# Editing a minibinder against peptidase M52

Our target is peptidase M52 from Pseudomonadota, or possibly one domain of it: MNKQKTTLVLGVGNTLLTDEGVGVHVVNRLQEQFAEKPGTTFVDGGTLSFSLAGLLAEHDQLIVVDAARTGNSPGSVVCYEGSDMDRYLTGDRQSVHEVGLTDLLDIARLSDHYPERRALVGIEPENLDWGEQPSAPVAQAVPVAVSQVIGLIDRWAEE

And here is the 63-residue minibinder we start from: MARFPRDLPDNPRLRAFFRRVVPRLRRILRDRLDADPGARGTAEYRHTFDNLEWAADFLGIAP

Predicted structure:
């Protein structure tokens, strides 16, 4: 019997900027509903820091939840797995002005901890102004994103 | 909380990565202060500074 793979689910964003905080909202909901899910750690990553590099390295698998421009209507939820995630992040390269997801993934590569199973669950934003509540379509996407994260974890455990 | 999974003082590729990061973060912080001297009191500035401190500490240098 193979040892169960561990999964980090990282919510990313700034909850003071309306839909930019959706990844954090999703992870908070996951923590409320699935705190006891074996092998799974749900983390509010905020706007990211290098201190998360150790956390990434301690898990076998990574799911990132974030606002993402996918070319779809606001509130759409799109999942990019494996190399699709890598390609998306290359095209949506984070500004050189801050710490980004690509920085954390580069650290993982350079320290031989790059997760073989990885995904970005992206929610298309509508509004990025000041505000502590997501827009209506993005708020409605939160339970959809929750279901997709759980579905990924469950599917990965069976493969 | 989370820590780096191993002590890597002599991983030259990772050290090279952070040698590029430190001046990037220093420049970001300088540019913010030049644009707004009050930026030093903001949460955004402190967040970026904490990341600079982490990177500089990895290299064993001042932020």
């Amino acid at each position: 019997m193979n040892k169960q793979k561990t999964t980090l689910v990282l919510g990313v964003g700034n909850t003071l900027l309306t839909d930019e905080g959706v990844g954090v909202h999703v992870v908070n909901r996951l923590q409320e509903q699935f705190a006891e899910k074996p092998g799974t750690t749900f983390v509010d990553g905020g706007t990211l820091s290098f201190s998360l590099a150790g956390l990434l390295a301690e898990h076998d698998q990574l799911i990132v939840v974030d606002a993402a421009r996918t070319g779809n209507s606001p509130g759409s939820v799109v999942c990019y797995e494996g190399s699709d995630m890598d390609r998306y992040l290359t095209g949506d390269r984070q500004s050189v002005h801050e710490v980004g997801l690509t920085d954390l993934l580069d650290i993982a590569r350079l320290s031989d901890h790059y997760p073989e199973r990885r995904a970005l669950v992206g929610i298309e934003p509508e509004n990025l102004d000041w505000g502590e509540q997501p827009s209506a379509p993005v708020a409605q996407a939160v339970p959809v994103a929750v279901s997709q994260v759980i579905g990924l974890i469950d599917r990965w455990a069976e493969e | 909380m989370a820590r780096f999974p191993r002590d890597l003082p002599d991983n030259p590729r990772l050290r090279a990565f952070f040698r590029r990061v430190v001046p990037r973060l220093r420049r970001i912080l300088r540019d913010r202060l030049d644009a707004d001297p009050g930026a030093r009191g903001t949460a955004e500035y402190r967040h970026t500074f904490d990341n600079l401190e982490w990177a500089a500490d990895f290299l064993g240098i001042a932020p």

Let's look at where they meet. The target offers a hydrophobic patch made of F50, I107 and L110, bordered by the acidic E98, D103 and D106. The binder's first helix covers it with L14, F17, F18 and V21, while the third helix brings N51, W54 and A55 up to target F50.

Every structure and binding effect here is predicted by computer, and none is measured in a laboratory. Each step edits the best design so far, which I'll call the baseline.

## Step 1: W54F

We begin with W54F, which is computed to be neutral. The tryptophan, in the binder's third helix, rests against target F50 and S51, and phenylalanine reaches the same residues. Around target F50, binder F17 gains contact and binder A55 loses it. The smaller ring seems sufficient, but we keep the starting design.

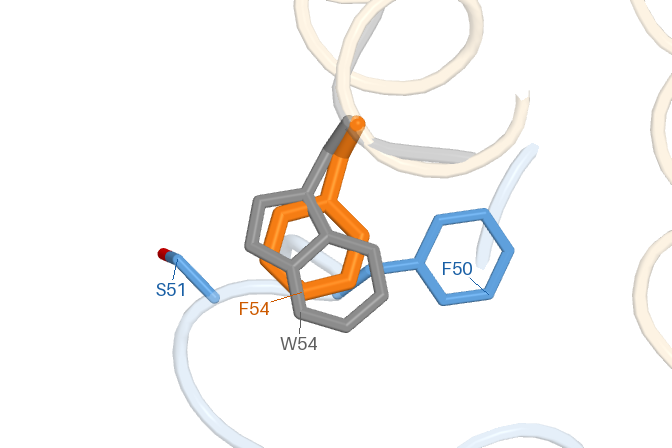
W54F beside target F50 and S51, with the old side chain in gray, the new one in orange and target residues in blue. Each close-up shows one of several predicted models, with close polar atoms joined by dashes; the description keeps to bonds found in a majority of the models.

## Step 2: L8Q, V21H and W54F

Now combine L8Q and V21H with W54F, and the set is predicted to stabilize the complex. In the first helix, H21 keeps valine's contact with target F50 and adds a hydrogen bond to target D103. In the binder's opening loop, Q8 settles against target S111, which leucine only grazed, and F4 gains contact with target A57, S111 and H113. Binder F54 behaves as before.

Since W54F alone is neutral, the other edits probably matter, though we can't divide the credit. All three go into the new baseline.

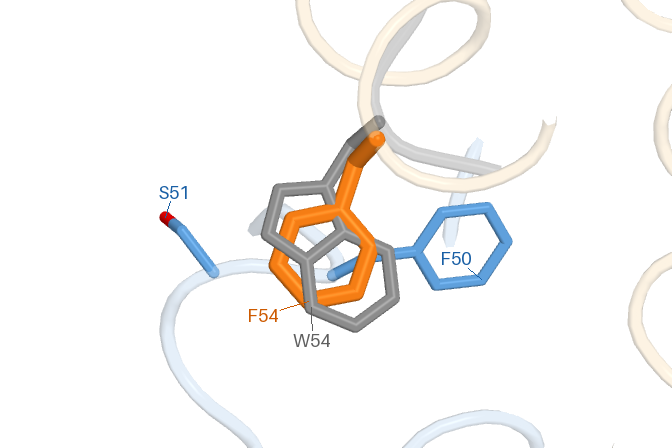
W54F with target F50 and S51.

## Step 3: F4Y, P5L and R32M

Together, F4Y, P5L and R32M leave predicted stability about where it was. In the binder's loop, Y4 hydrogen-bonds to the backbone of target A53 and trades target I107 for G54. Binder L5 brushes target A53 and I107, where proline had no lasting contact. In the first helix, M32 gives up arginine's salt bridge to target E98. Gains and losses may cancel, or each may be small. The baseline stays.

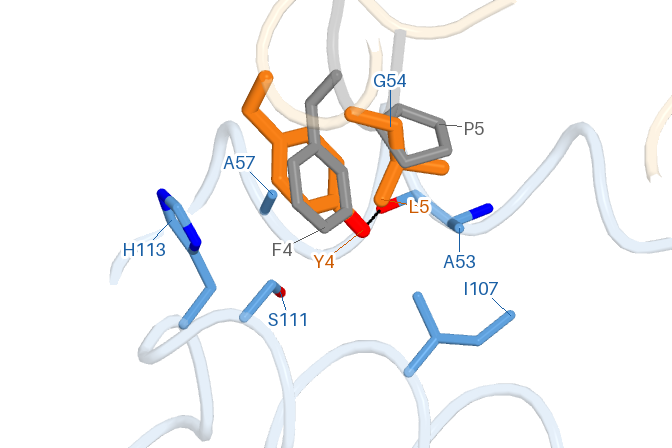
F4Y and P5L near target A53, G54, A57, I107, S111 and H113.

## Step 4: N51V

N51V is computed to be unfavorable, so we leave it behind. Both side chains sit against target S49, F50 and V99, but only asparagine can hydrogen-bond to the backbone of F50. The bond from binder H21 to target D103 disappears too. A backbone polar group is costly to cover without giving it a partner, which may be why an amide suits this otherwise greasy spot.

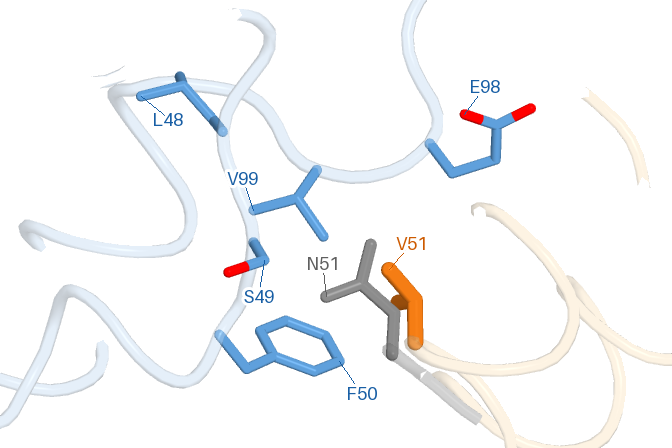
N51V among target L48, S49, F50, E98 and V99.

## Step 5: F4Y

What about F4Y by itself? It makes no appreciable computed difference. Tyrosine keeps phenylalanine's contacts, adds target G54, and hydrogen-bonds to target S111 and the backbone of I107. Binder Q8 also gains a bond to the backbone of target S111. Polar groups must give up water to form such bonds, so perhaps the exchange just breaks even. We don't adopt it.

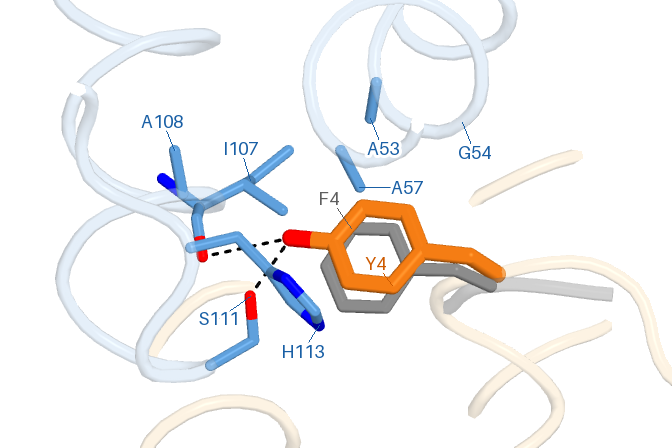
F4Y with target residues including G54, I107 and S111.

## Step 6: F4G, L25V and N51I

The combination of F4G, L25V and N51I is predicted to destabilize the complex. Glycine only skims target A53, G54 and A57, losing the ring's reach to I107, S111 and H113. Binder P5 moves onto target A53 and I107, and binder Q8 bonds to the backbone of target S111.

In the binder's helices, V25 loses leucine's faint contacts, while I51 adds contact with target E98 but lacks the bond to the F50 backbone. That echoes step 4, although any of these edits could contribute. None is kept.

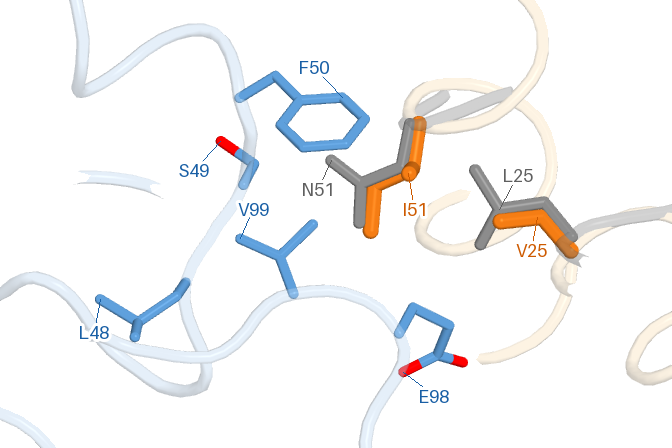
N51I and L25V near target S49, F50, E98 and V99.

## Step 7: A2P

With A2P, the prediction is essentially unchanged. This position lies near the tip of the binder's opening loop, and neither alanine nor proline holds on to the target there. We stay with the baseline.

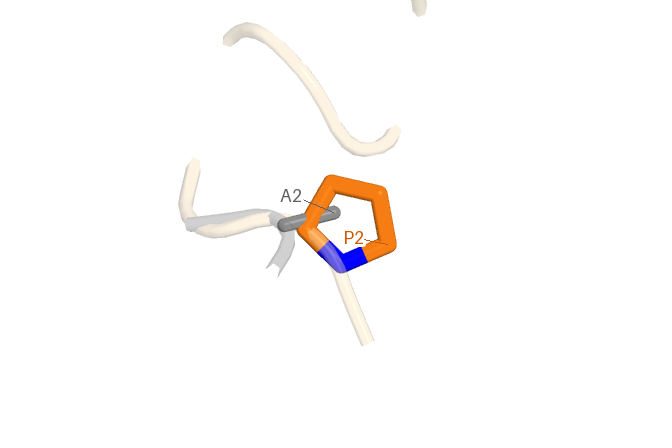
A2P, with no target residue near enough to be drawn.

## Step 8: N11D, F17V and L25M

Next come N11D, F17V and L25M, computed to be strongly unfavorable. Binder F17 spreads across target F50, D103, D106, I107 and L110, whereas valine reaches only I107. In the binder's loop, D11 loses the hydrogen bond to the backbone of target L110, consistent with aspartate lacking asparagine's donor group. Binder M25 stays marginal, and binder A2 gains contact with target G54.

Uncovering the hydrophobic patch is a plausible cause, but F17V isn't isolated here. We drop the set.

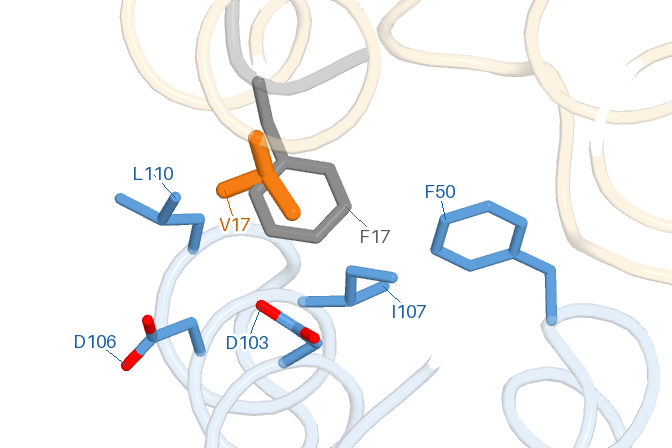
F17V facing target F50, D103, D106, I107 and L110.

## Step 9: A55T

A55T is predicted to destabilize the complex severely, and is discarded. The alanine, in the third helix, makes only glancing contact with target F50, yet with threonine the binder can't be placed reliably on the target. That contact doesn't explain so large an effect. Perhaps a beta-branched side chain crowds this spot or strains the helix.

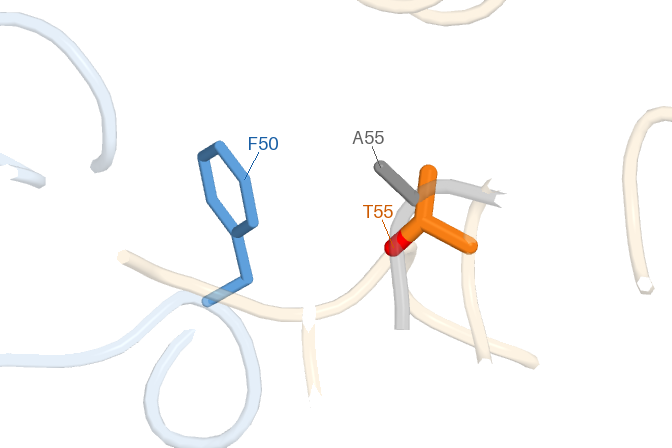
A55T, overlaid on the earlier design's pose, beside target F50.

## Step 10: F4V

F4V is computed to be strongly favorable. Phenylalanine lay against target A53, A57, I107, S111 and H113. Valine keeps just A57 and H113, but its backbone now hydrogen-bonds to the backbone of target G54. Binder R3 also comes to rest on G54, and binder Q8 bonds to the backbone of target S111.

My reading is that a compact side chain lets the loop approach more closely than either aromatic ring does, while supplying packing that glycine cannot. This becomes our baseline.

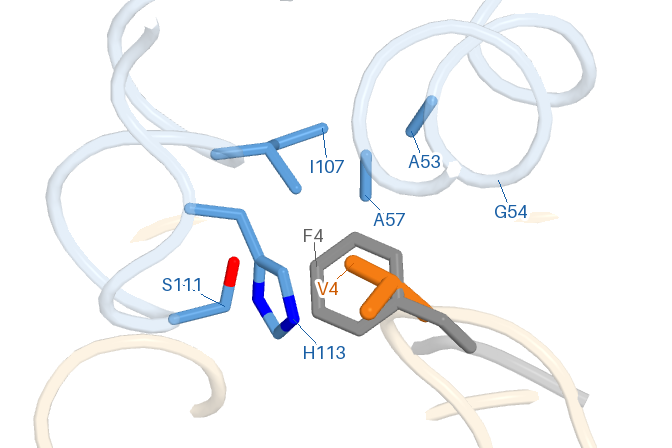
F4V with target A53, G54, A57, I107, S111 and H113.

## Step 11: R3K, R24K and F54Q

Applied together, R3K, R24K and F54Q are predicted to destabilize the complex greatly. In the baseline, binder R3 forms a salt bridge with target E58, binder R24 bonds to the backbone of target V96, and binder F54 covers target F50 and S51. The variant has no dependable placement, so its contacts are unknown. Both lysines preserve charge, making the lost ring a natural suspect, though an unproven one. We keep the baseline.

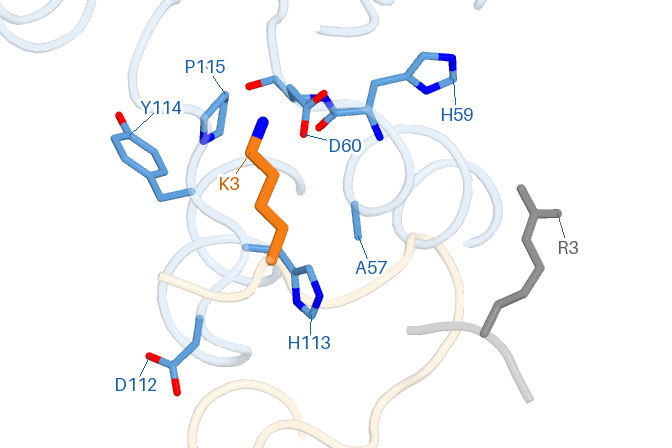
R3K, overlaid on the earlier design's pose, near target A57, H59, D60, D112 and H113.

## Step 12: F54R

On its own, F54R is computed to be highly unfavorable. A flexible, charged side chain replaces the ring lying on target F50 and S51, and no clear binding arrangement emerges. This time we can assign the effect to position 54. Since tryptophan and phenylalanine both serve, the site probably prefers a broad hydrophobic face. Phenylalanine stays.

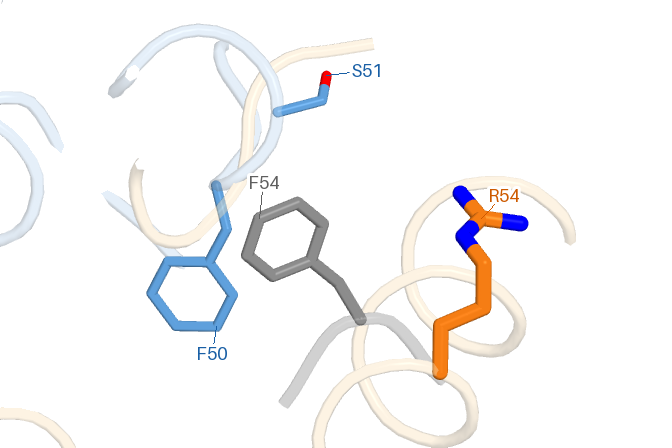
F54R, overlaid on the earlier design's pose, with target F50 and S51.

## Step 13: H21W

Back in the first helix, H21W comes out about even in predicted stability. Tryptophan loses histidine's hydrogen bond to target D103 but lies across target F50, E98, V99 and D103. Elsewhere, binder R3 slips off target G54. Broader packing may make up for those losses, and we carry on with histidine.

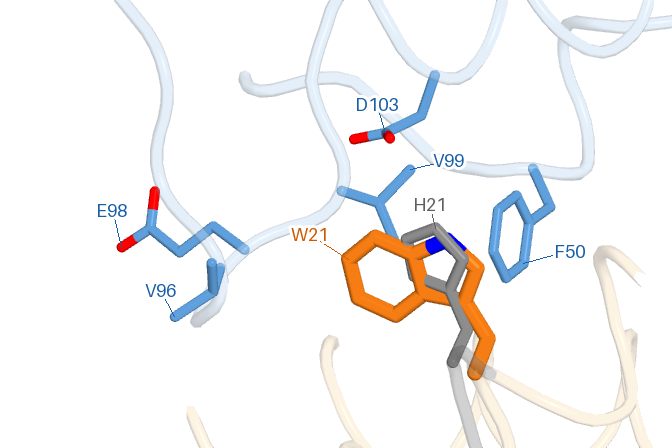
H21W among target F50, V96, E98, V99 and D103.

## Step 14: R24A

R24A has little computed effect. Arginine reaches from the first helix to hydrogen-bond with the backbone of target V96, while alanine makes no persistent contact. That bond appears dispensable, perhaps because pinning down a long side chain costs about what it earns. The baseline is unchanged.

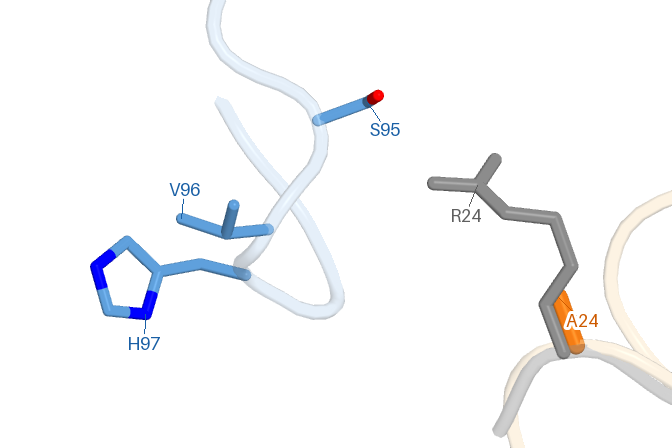
R24A beside target S95, V96 and H97.

## Step 15: F17L, N51Y and F54L

Take F17L, N51Y and F54L together, and the result is computed to be very unfavorable. All three original binder residues touch target F50, with N51 also bonding to its backbone. Leucines lack the flat aromatic faces, and tyrosine is much bulkier than asparagine, so the fit around F50 may be disrupted. The variant's position is too uncertain to check that, and we set it aside.

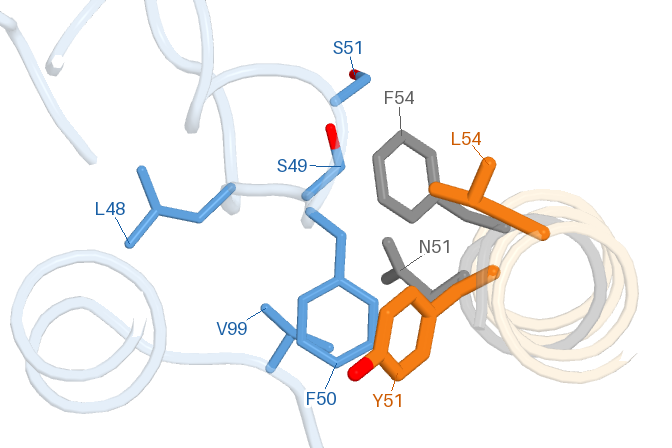
N51Y and F54L, overlaid on the earlier design's pose, near target S49, F50, S51 and V99.

## Step 16: N11Q, L25V and F54S

For N11Q, L25V and F54S, the prediction is a sharply destabilized complex. In the baseline, binder N11 bonds to the backbone of target L110, and binder L25 lightly brushes target F50 and H97. We have no trustworthy new contacts to compare. Serine could hardly cover target F50 as the ring does, which fits step 12, but the other edits may share the blame. Nothing carries forward.

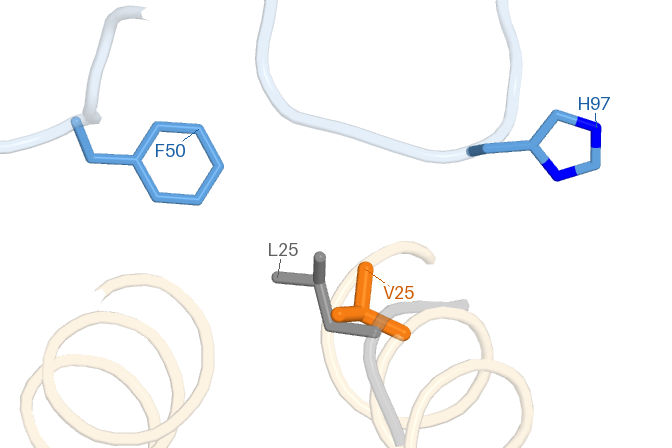
L25V, overlaid on the earlier design's pose, with target F50 and H97.

## Step 17: R3Q, V4F and H21P

R3Q, V4F and H21P are jointly computed to be unfavorable. Binder Q3 loses arginine's salt bridge to target E58 and its contact with G54. Binder F4 recovers the ring's wide contacts but loses the backbone bond to target G54, reversing step 10. Binder P21 still touches target F50, but it lacks the bond to D103 and may distort the helix. We can't separate these effects, and the baseline stands.

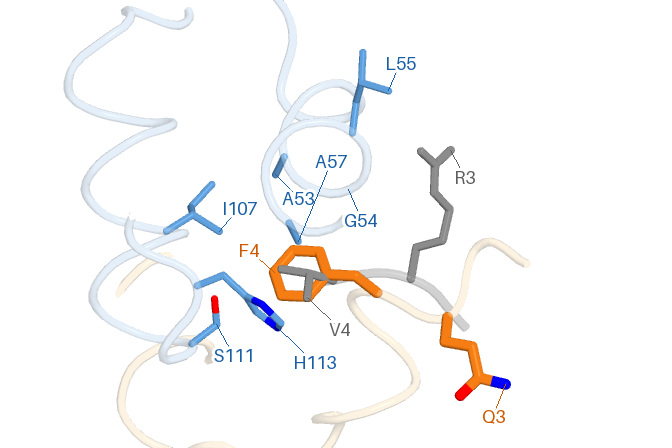
V4F and R3Q with target residues including G54, A57, S111 and H113.

## What this target wants from a binder

The best design overall comes from step 10: MARVPRDQPDNPRLRAFFRRHVPRLRRILRDRLDADPGARGTAEYRHTFDNLEFAADFLGIAP

It carries F4V, L8Q, V21H and W54F, and is predicted to form a much more stable complex than our starting design.

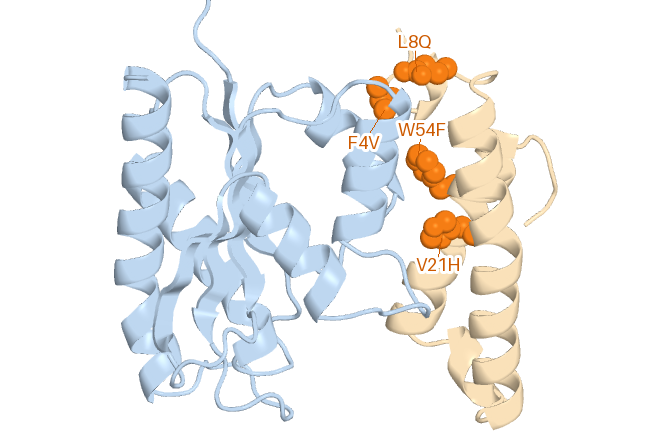
The whole final complex, with the target in pale blue, the binder in pale orange and side chains that differ from the start as orange spheres.

So what should you take away? The predictions favor covering target F50, I107 and L110 with hydrophobic side chains, here binder L14, F17, F18 and F54. The evidence is clearest at position 54, where phenylalanine or tryptophan serves and arginine is strongly disfavored. The case for a ring at 17 rests on contacts and combined edits.

They also favor meeting the target's backbone, with asparagine at binder position 51 bonding to target F50, and a compact valine at position 4 whose main chain pairs with target G54. Glutamine at 8 and histidine at 21 arrive together in a favorable set, though tryptophan does about as well at 21.

Finally, the predictions argue against threonine in place of binder A55, a hydrophobic replacement for binder N51, and stripping the rings from around target F50. And judge each hydrogen bond in its setting: adding them with tyrosine at binder position 4, or removing one at 24, hardly changes predicted binding.